The target is a GIY-YIG domain-containing protein from candidate-phyla bacteria, and the binder is an antibody Fv whose VH and VL chains are each numbered sequentially. All structures and outcomes here come from computational prediction, and none from an assay.

Target sequence: MYYVYLLVSLKTKELYIGYTNNLEKRLGAHNTNKSYSTKNKGPWIVVYCEMYKSKEDAKIREHRLKNYGQALNELKKRITGSLSLANLVREEVYKFGT

Starting design: VH: QLQLQESGPGLVKPSETLTLTCTVSGGSMSLITGLEVWIRQPPGKGLEWIGHILGLGAIVYNPSLKSRVTVSVDTSKNQFSLKLNSVAATDTALYYCARGPRPTSKSSKPIWGQGTLVTVSS VL: QSALTQPASVSGSPGQSITISCTGTSSDARLLKYVSWYQQHPGKAPELMIYKVSNRASGVSDRFSGSKSGNTASLTISGLQAEDEADYYCSSVNDDFQTVFGGGTKLTVL

Modelled complex:
């Protein structure tokens, strides 16, 4: 299985779009600063994921989301609740840890 | 009513690995949302945060422990765990697990376990 | 040691108001943007009293209030009662989402 995923930085609120065949391992790399594109912007949480059996289909999808603003904007319209999860995670930490 | 219970050895030898498990009952864990926390308190001393899990795959550790600590979650068992390598006498403490309120809950308080004392001694 | 400094102890008589301080170090770029206060009675787990500087947790008496000025957060307990005798910890979360606890303050009710 091949995954196209969307992360939100809890620190910067930026979005990151990625592709992997092992989501758990790849997220670990993002959150340990071992990925150049997300370095020093952690922690990151997953807010959306798509699964494909075809590697090529997943790579085409990742490319469209990264390079075509309309594709990303249409996705965001479908996942407003998921995008708000970053706020909920921050609020849980602020309420507990602070 | 959601409850947390720590389990694990009360005594660990120096240089060995401490493993503790927190079992959640009266509710289920979520990989997408939720805050799972480990805190310790050496006898007669203050609270020390060890690390926490923030949603799917986001784990943050106390920098002073980062080289020795691993936290993990097993949602199928409603458990989360702490592993601390190469323990020394200074790791003797009361260990707490805790969980933040659910995102959809009106509860304003995190829930803490009772704590489990771990003594590091030969 | 902790980046949050609390007095080791404070005391007061029943009915008085007392304040416990929590100060970030001057070299600490982490702001006290969100501060929580925990109460811990002997032999028990800590209990959240105040979060996000000034919000009382569910079920907490309005005798407990929190505030912040500059690099110092304060917990104020008015109408001091015997059951308020406990240890009190401040905590904060920095920009890297690491939690820090203060060293704790023992409150004695005379």
């Amino acid at each position: 299985m091949y995954y196209v995923y969307l992360l939100v930085s809890l620190k910067t609120k930026e979005l990151y779009i990625g592709y992997t065949n092992n989501l758990e391992k790849r997220l670990g790399a993002h959150n340990t600063n071992k990925s150049y594109s997300t370095k020093n912007k952690g922690p990151w949480i997953v807010v959306y994921c798509e699964m494909y059996k075809s590697k090529e289909d997943a790579k085409i999808r990742e490319h469209r989301l990264k390079n075509y603003g309309q594709a990303l904007n249409e996705l965001k319209k479908r996942i407003t609740g998921s995008l708000s999860l970053a706020n909920l995670v921050r609020e849980e930490v602020y309420k507990f840890g602070t | 009513q959601l409850q947390l219970q720590e389990s694990g050895p009360g005594l660990v030898k120096p240089s060995e690995t401490l493993t503790l498990t927190c079992t959640v009952s009266g509710g289920s864990m979520s990989l997408i949302t939720g805050l799972e926390v480990w805190i310790r308190q050496p006898p007669g001393k203050g609270l020390e945060w060890i690390g926490h899990i923030l949603g799917l795959g986001a784990i943050v550790y106390n920098p002073s422990l980062k080289s020795r600590v691993t936290v993990s979650v097993d949602t199928s068992k409603n458990q989360f765990s702490l592993k601390l390598n190469s323990v020394a006498a200074t790791d003797t403490a009361l260990y707490y697990c805790a969980r933040g309120p659910r995102p959809t809950s009106k509860s304003s308080k995190p829930i803490w376990g009772q704590g489990t004392l771990v003594t590091v001694s030969s | 040691q902790s980046a949050l400094t609390q007095p080791a102890s404070v005391s007061g008589s029943p009915g008085q108001s007392i304040t416990i301080s929590c100060t970030g170090t001057s070299s600490d770029a982490r702001l006290l943007k969100y501060v929580s206060w925990y109460q811990q009675h002997p032999g028990k787990a800590p209990e959240l009293m105040i979060y996000k500087v000034s919000n009382r947790a569910s079920g907490v008496s309005d005798r407990f209030s929190g505030s912040k000025s500059g690099n110092t957060a304060s917990l104020t307990i008015s109408g001091l009662q015997a059951e308020d005798e406990a240890d009190y910890y401040c905590s904060s979360v920095n920009d890297d989402f690491q939690t820090v606890f203060g060293g704790g303050t023992k409150l004695t009710v005379l």

The starting design closes around the target's last helix and the short tail that follows it. Target Phe96 sits among VH Leu35, Val37, Ile39, Ala98, Pro110 and Trp112, while VL Ser36, Tyr38, Ser91 and Ser92 hydrogen-bond to the tail's backbone. To one side, CDR-H2 lies against target Pro43, Val46 and Val89, and VL Phe97 reaches from the helix to target Leu10 and Pro43. Salt bridges join VL Lys52 to target Glu91 and VL Asp96 to target Lys11. Each design is compared with its parent, the best design up to that point.

## Design 1: VH 35

The first design has isoleucine in place of VH Leu35, a CDR-H1 residue resting on target Glu92, Val93 and Phe96. Computed binding is about the same, and the parent stays. Isoleucine keeps the first two contacts but loses target Phe96, so a similar hydrophobic side chain appears adequate here.

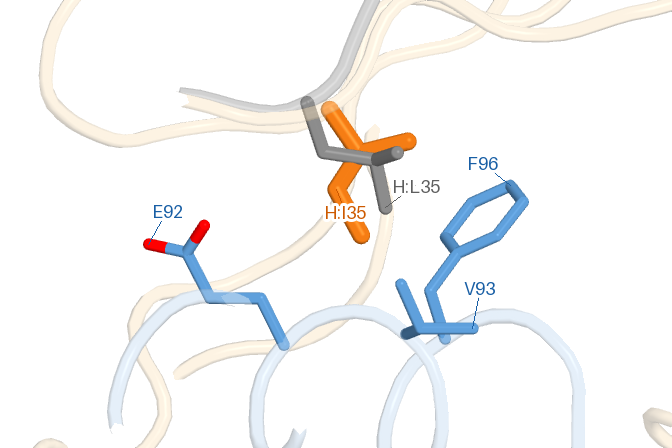
Isoleucine (new, orange) in place of VH Leu35 (old, gray), with target Glu92, Val93 and Phe96 in blue. Throughout, dashed lines are the polar contacts of just the one model drawn; the text counts only contacts that most of the models share.

## Design 2: VH 101, VL 35 and VL 93

This design combines glycine in place of VH Pro101, alanine in place of VL Val35 and isoleucine in place of VL Val93. The first two original residues only graze the target, whereas VL Val93 lies against target Val93, Gly97 and Thr98. The combination is expected to hurt and is dropped. No reliable placement on the target emerges, so contacts cannot show which change is responsible.

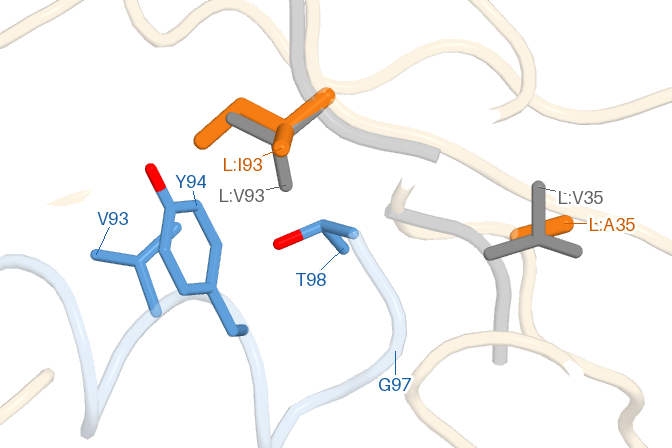
Isoleucine in place of VL Val93 and alanine in place of VL Val35, with target Val93, Tyr94, Gly97 and Thr98.

## Design 3: VH 57

CDR-H2 receives serine in place of VH Gly57, which only brushes target Leu27. Computed binding goes up sharply, and this design becomes the parent. Serine nestles against target Val46 and hydrogen-bonds to its backbone, while VH Leu35 gains a backbone hydrogen bond to target Glu92. The small polar side chain probably anchors the loop to the target strand.

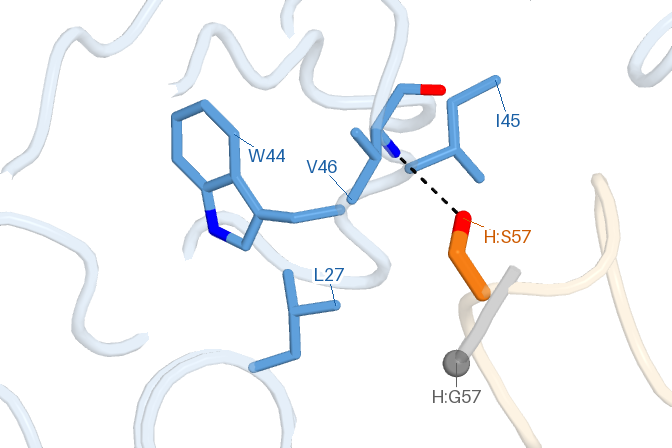
Serine in place of VH Gly57, with target Leu27, Trp44, Ile45 and Val46.

## Design 4: VH 103

Here CDR-H3 carries alanine in place of VH Pro103, which contacts target Leu88 and Glu92. The change is expected to be neutral and is not kept. Alanine still reaches target Leu88, suggesting that the proline ring is dispensable.

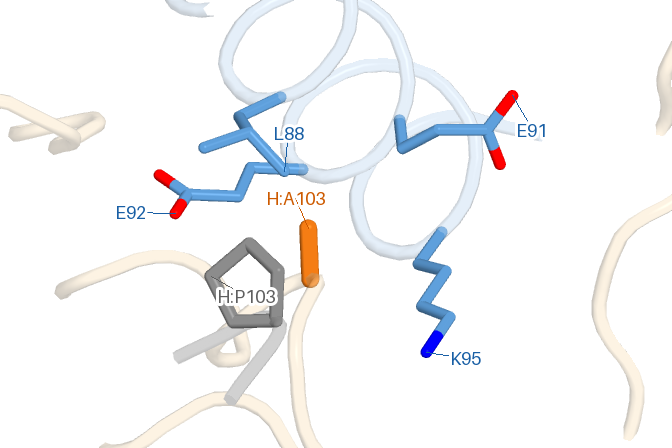
Alanine in place of VH Pro103, with target Leu88, Glu91, Glu92 and Lys95.

## Design 5: VH 58

The change is valine in place of VH Ala58, a CDR-H2 residue skimming target Asn31, Pro43, Trp44 and Ile45. Computed binding goes down steeply. Valine presses on target Pro43 and Ile45, but VH Ser57 loses its hydrogen bond and VH Leu54 leaves target Leu10 and Pro43. The added bulk likely pushes the loop out of position.

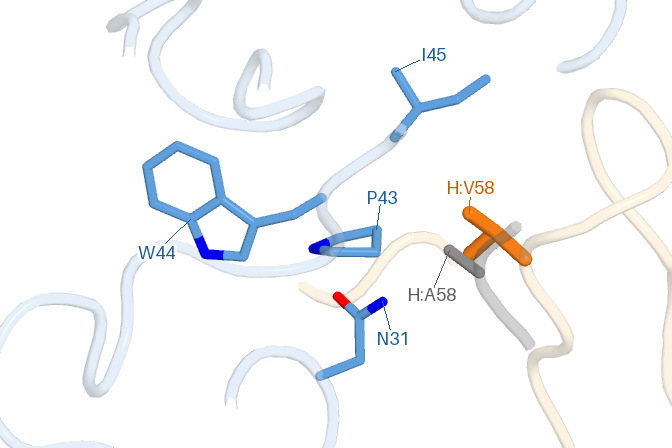
Valine in place of VH Ala58, with target Asn31, Pro43, Trp44 and Ile45.

## Design 6: VH 110, VL 51 and VL 92

This design has tyrosine in place of VH Pro110, aspartate in place of VL Tyr51 and histidine in place of VL Ser92. The original residues meet target Phe96, Lys95 and the Gly97 backbone, respectively. Together the changes are expected to hurt badly. The new tyrosine shifts to target Lys95, aspartate hardly reaches that lysine, and histidine makes no lasting contact. The hold on the target's end seems to loosen at several points, though the effects cannot be separated.

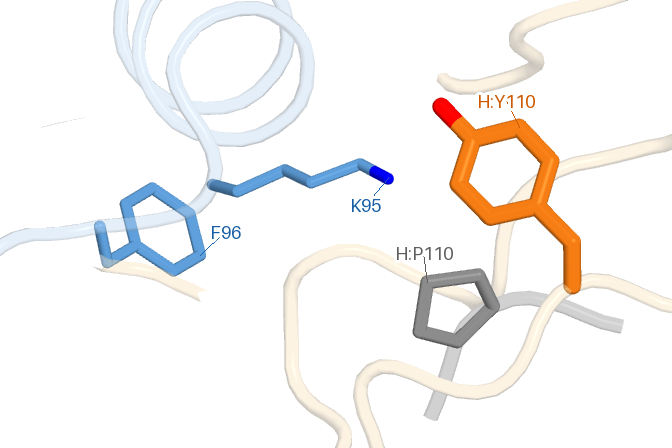
Tyrosine in place of VH Pro110, with target Lys95 and Phe96.

## Design 7: VH 54

CDR-H2 takes valine in place of VH Leu54, which spans target Leu10, Pro43 and Val89. Computed binding falls far below the parent's. Valine trades target Pro43 for Val93, and VH Ser57 comes away from target Val46. Leucine's extra reach probably helps to seat the whole loop.

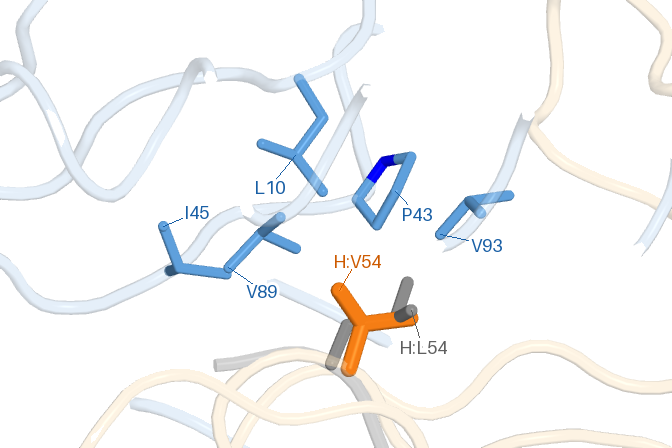
Valine in place of VH Leu54, with target Leu10, Pro43, Ile45, Val89 and Val93.

## Design 8: VL 51

The framework carries leucine in place of VL Tyr51, which lies against target Lys95. This is expected to hurt. Leucine still meets the lysine, but VH Pro101 and Pro103 lose their contacts with target Lys95 and Glu92, respectively. A flat ring may support the long lysine side chain better than a branched group does.

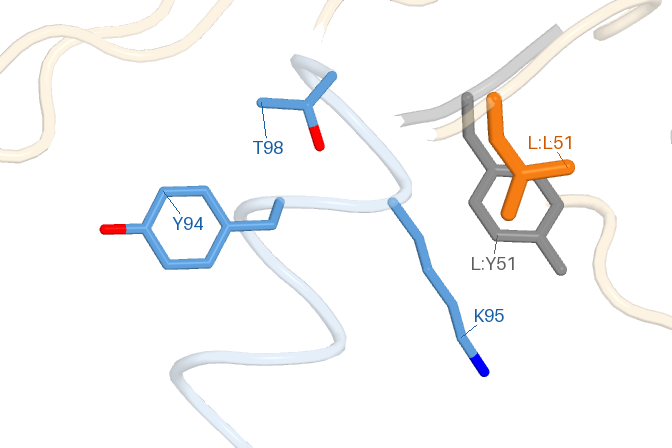
Leucine in place of VL Tyr51, with target Tyr94, Lys95 and Thr98.

## Design 9: VL 95

In CDR-L3, threonine stands in place of VL Asp95, which has only marginal contact with target Lys11. Computed binding holds level, and the parent is retained. Threonine is just as peripheral, so the charge here probably contributes little.

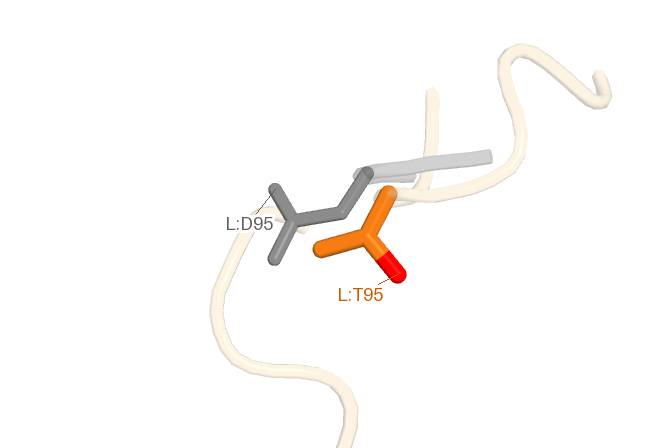
Threonine in place of VL Asp95, with no target residue near enough to be drawn.

## Design 10: VL 97

This design puts methionine in place of VL Phe97, the CDR-L3 residue bridging target Leu10, Pro43, Arg90 and Val93. Computed binding goes down. Methionine holds the two loop residues but loses the two in the helix. A slender, flexible side chain apparently cannot cover the surface that the ring does.

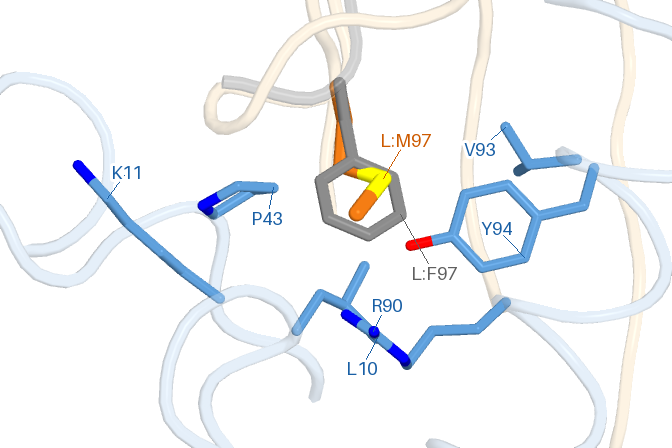
Methionine in place of VL Phe97, with target Leu10, Pro43, Arg90 and Val93.

## Design 11: VH 100

CDR-H3 receives tyrosine in place of VH Gly100, which lightly touches target Glu92 and Phe96. The change is expected to hurt. Tyrosine contacts target Glu92, Lys95 and Phe96 and hydrogen-bonds to the backbone of the last, while VH Pro101 loses target Lys95. Crowding of the loop may cost more than the new contacts return.

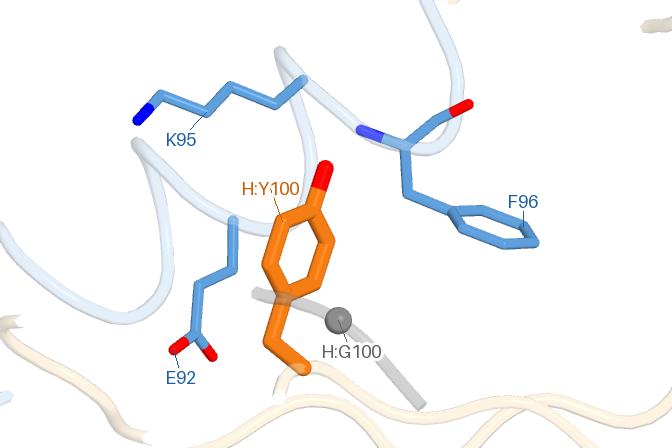
Tyrosine in place of VH Gly100, with target Glu92, Lys95 and Phe96.

## Design 12: VH 108

Further along CDR-H3 is isoleucine in place of VH Ser108, whose backbone hydrogen-bonds to target Lys95. Computed binding is essentially unchanged, so the parent stays. That bond disappears along with some nearby packing, but VH His52 and VL Phe101 gain contacts with target Thr98, which may compensate.

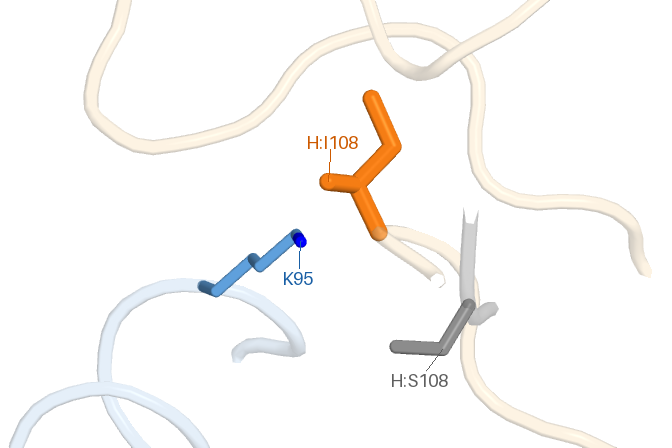
Isoleucine in place of VH Ser108, with target Lys95.

## Design 13: VH 34

CDR-H1 takes tyrosine in place of VH Gly34, which scarcely reaches target Val89 and Glu92. The change is expected to help, and this design becomes the parent. The ring covers target Leu85, Leu88 and Val89, and burying this hydrophobic face of the helix is a plausible source of the gain. Hydrogen bonding to the backbone of target Thr98 also shifts, from VL Ser36 to VH His52 and VL Thr99.

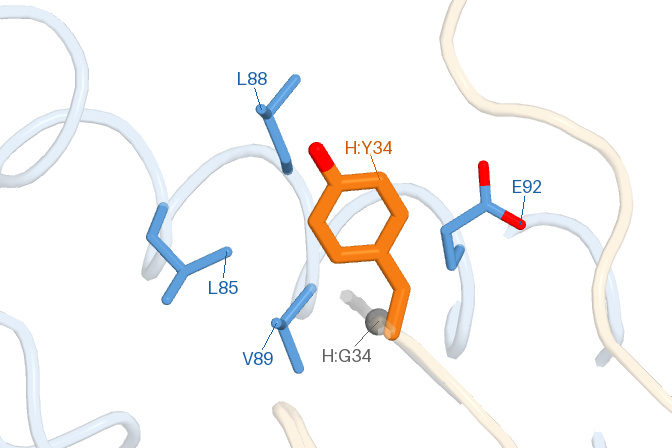
Tyrosine in place of VH Gly34, with target Leu85, Leu88, Val89 and Glu92.

## Design 14: VH 100

This design has alanine in place of VH Gly100, at the fringe of target Glu92 and Phe96. Little effect on binding is expected, and glycine is retained. Alanine settles against target Glu92, while VH Trp112 loses target Phe96. The site seems to accommodate a methyl group more easily than a tyrosine ring.

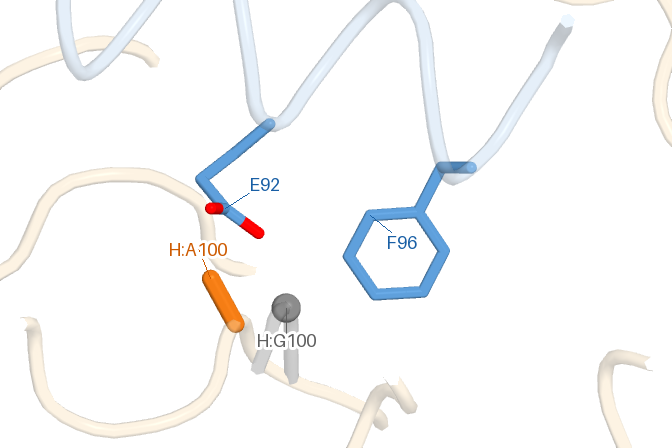
Alanine in place of VH Gly100, with target Glu92 and Phe96.

## Design 15: VL 97

The change is glycine in place of VL Phe97, whose ring contacts target Leu10, Pro43, Arg90 and Val93. Computed binding goes down heavily, and the Fv can no longer be placed with confidence. Alongside the milder loss with methionine, this suggests that a broad hydrophobic side chain here anchors the interface.

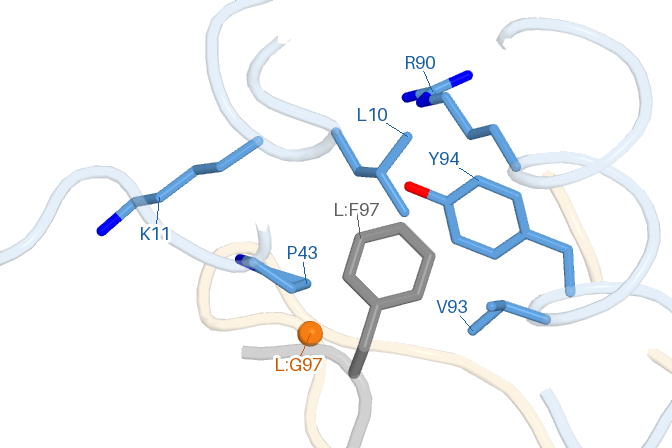
Glycine in place of VL Phe97, with target Leu10, Pro43, Arg90 and Val93.

## Design 16: VH 57, VH 99 and VL 96

This design combines tyrosine in place of VH Ser57, glutamine in place of VH Arg99 and serine in place of VL Asp96. In the parent, these positions respectively hydrogen-bond to target Val46, graze target Phe96 and form a salt bridge with target Lys11. The set is expected to hurt greatly. Tyrosine lies on target Leu27 instead, glutamine has no stable contact, and the new serine only brushes target Pro43. Losing both polar links is a likely cause, but their shares are unknown.

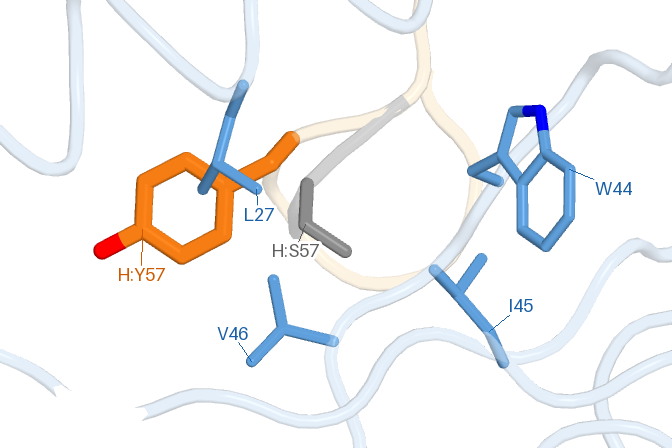
Tyrosine in place of VH Ser57, with target Leu27, Trp44, Ile45 and Val46.

## Design 17: VH 34, VH 103 and VL 99

The changes are glycine in place of VH Tyr34, alanine in place of VH Pro103 and glycine in place of VL Thr99. The tyrosine covers target Leu85, Leu88 and Val89, the proline skims target Leu88 and Glu92, and the threonine, in CDR-L3, touches target Thr98 and hydrogen-bonds to its backbone. Computed binding goes up, and all three changes pass into the new parent.

Both glycines make little contact, and alanine rests on target Leu88. VH Trp49 now meets target Thr98, VH Ile39 regains target Phe96, and VH Leu35 recovers its backbone hydrogen bond to target Glu92. Only VL Gly99 distinguishes this sequence from the neutral design 4, which points indirectly to that change. It may give the target's tail room to settle between the chains.

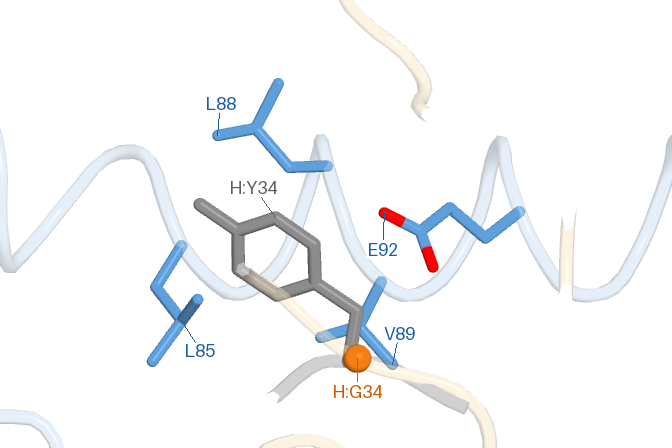
Glycine in place of VH Tyr34, with target Leu85, Leu88, Val89 and Glu92.

## Design 18: VH 100, VH 101 and VL 95

This design has tyrosine in place of VH Gly100, leucine in place of VH Pro101 and proline in place of VL Asp95. VH Pro101 lies against target Lys95 and Phe96, while the other two make only glancing contact. Computed binding goes down sharply. Tyrosine takes over those two target residues, leucine's backbone hydrogen-bonds to target Glu92, and the new proline stays peripheral. VH Ile39 loses target Phe96 and VH Trp49 shifts to it from target Thr98. Crowding would fit design 11, though the other changes may add to the loss.

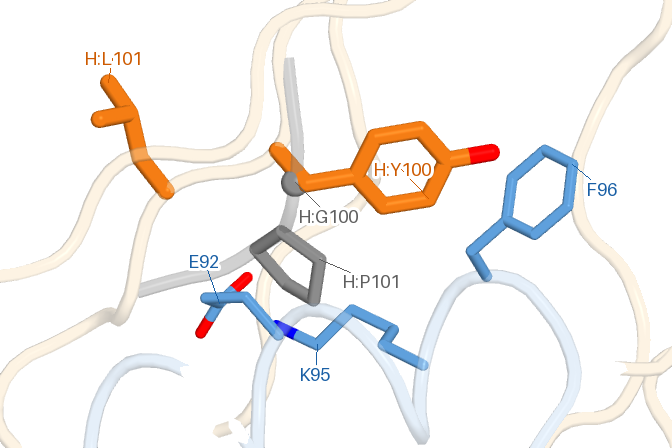
Tyrosine in place of VH Gly100 and leucine in place of VH Pro101, with target Glu92, Lys95 and Phe96.

## The best design and what the target favors

Design 17 is the best overall, with a confidently modelled interface and computed binding far above that of the start. It differs from the starting design by VH Ser57, VH Ala103 and VL Gly99.

Final design: VH: QLQLQESGPGLVKPSETLTLTCTVSGGSMSLITGLEVWIRQPPGKGLEWIGHILGLSAIVYNPSLKSRVTVSVDTSKNQFSLKLNSVAATDTALYYCARGPRATSKSSKPIWGQGTLVTVSS VL: QSALTQPASVSGSPGQSITISCTGTSSDARLLKYVSWYQQHPGKAPELMIYKVSNRASGVSDRFSGSKSGNTASLTISGLQAEDEADYYCSSVNDDFQGVFGGGTKLTVL

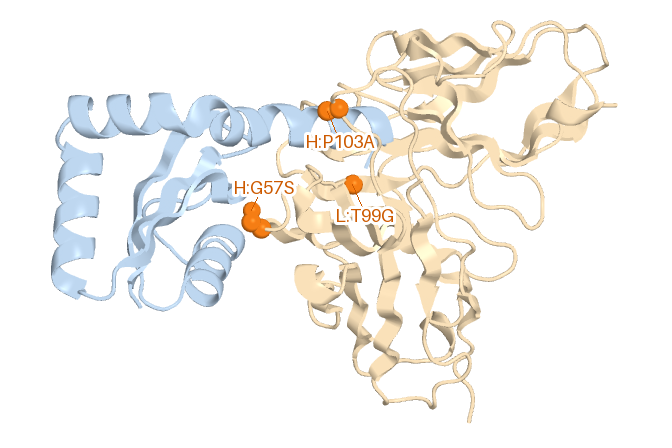
The final complex, with the target in pale blue, the binder in pale orange and the side chains that differ from the start as orange spheres.

The predictions favor a binder that encloses target Phe96 in a hydrophobic pocket and hydrogen-bonds to the backbone from target Lys95 to Thr98. Around this core they prefer aromatic rings at VL 97, bridging the target's helix and loops, and at VL 51, against target Lys95. In CDR-H2 they favor leucine at VH 54, a small hydrogen-bonding serine at VH 57 for the backbone of target Val46, and a compact alanine at VH 58. The best design also keeps the salt bridges to target Lys11 and Glu91, although neither is tested alone.

Glycine appears favorable at VL 99, and tyrosine at VH 34 can help but is not required. VH 35, 103 and 108 and VL 95 tolerate the single changes tried. The predictions argue against shortening VH Leu54, removing the ring at VL 51 or 97, adding bulk at VH 58 or placing a large side chain at VH 100, where new contacts come at the expense of neighboring ones.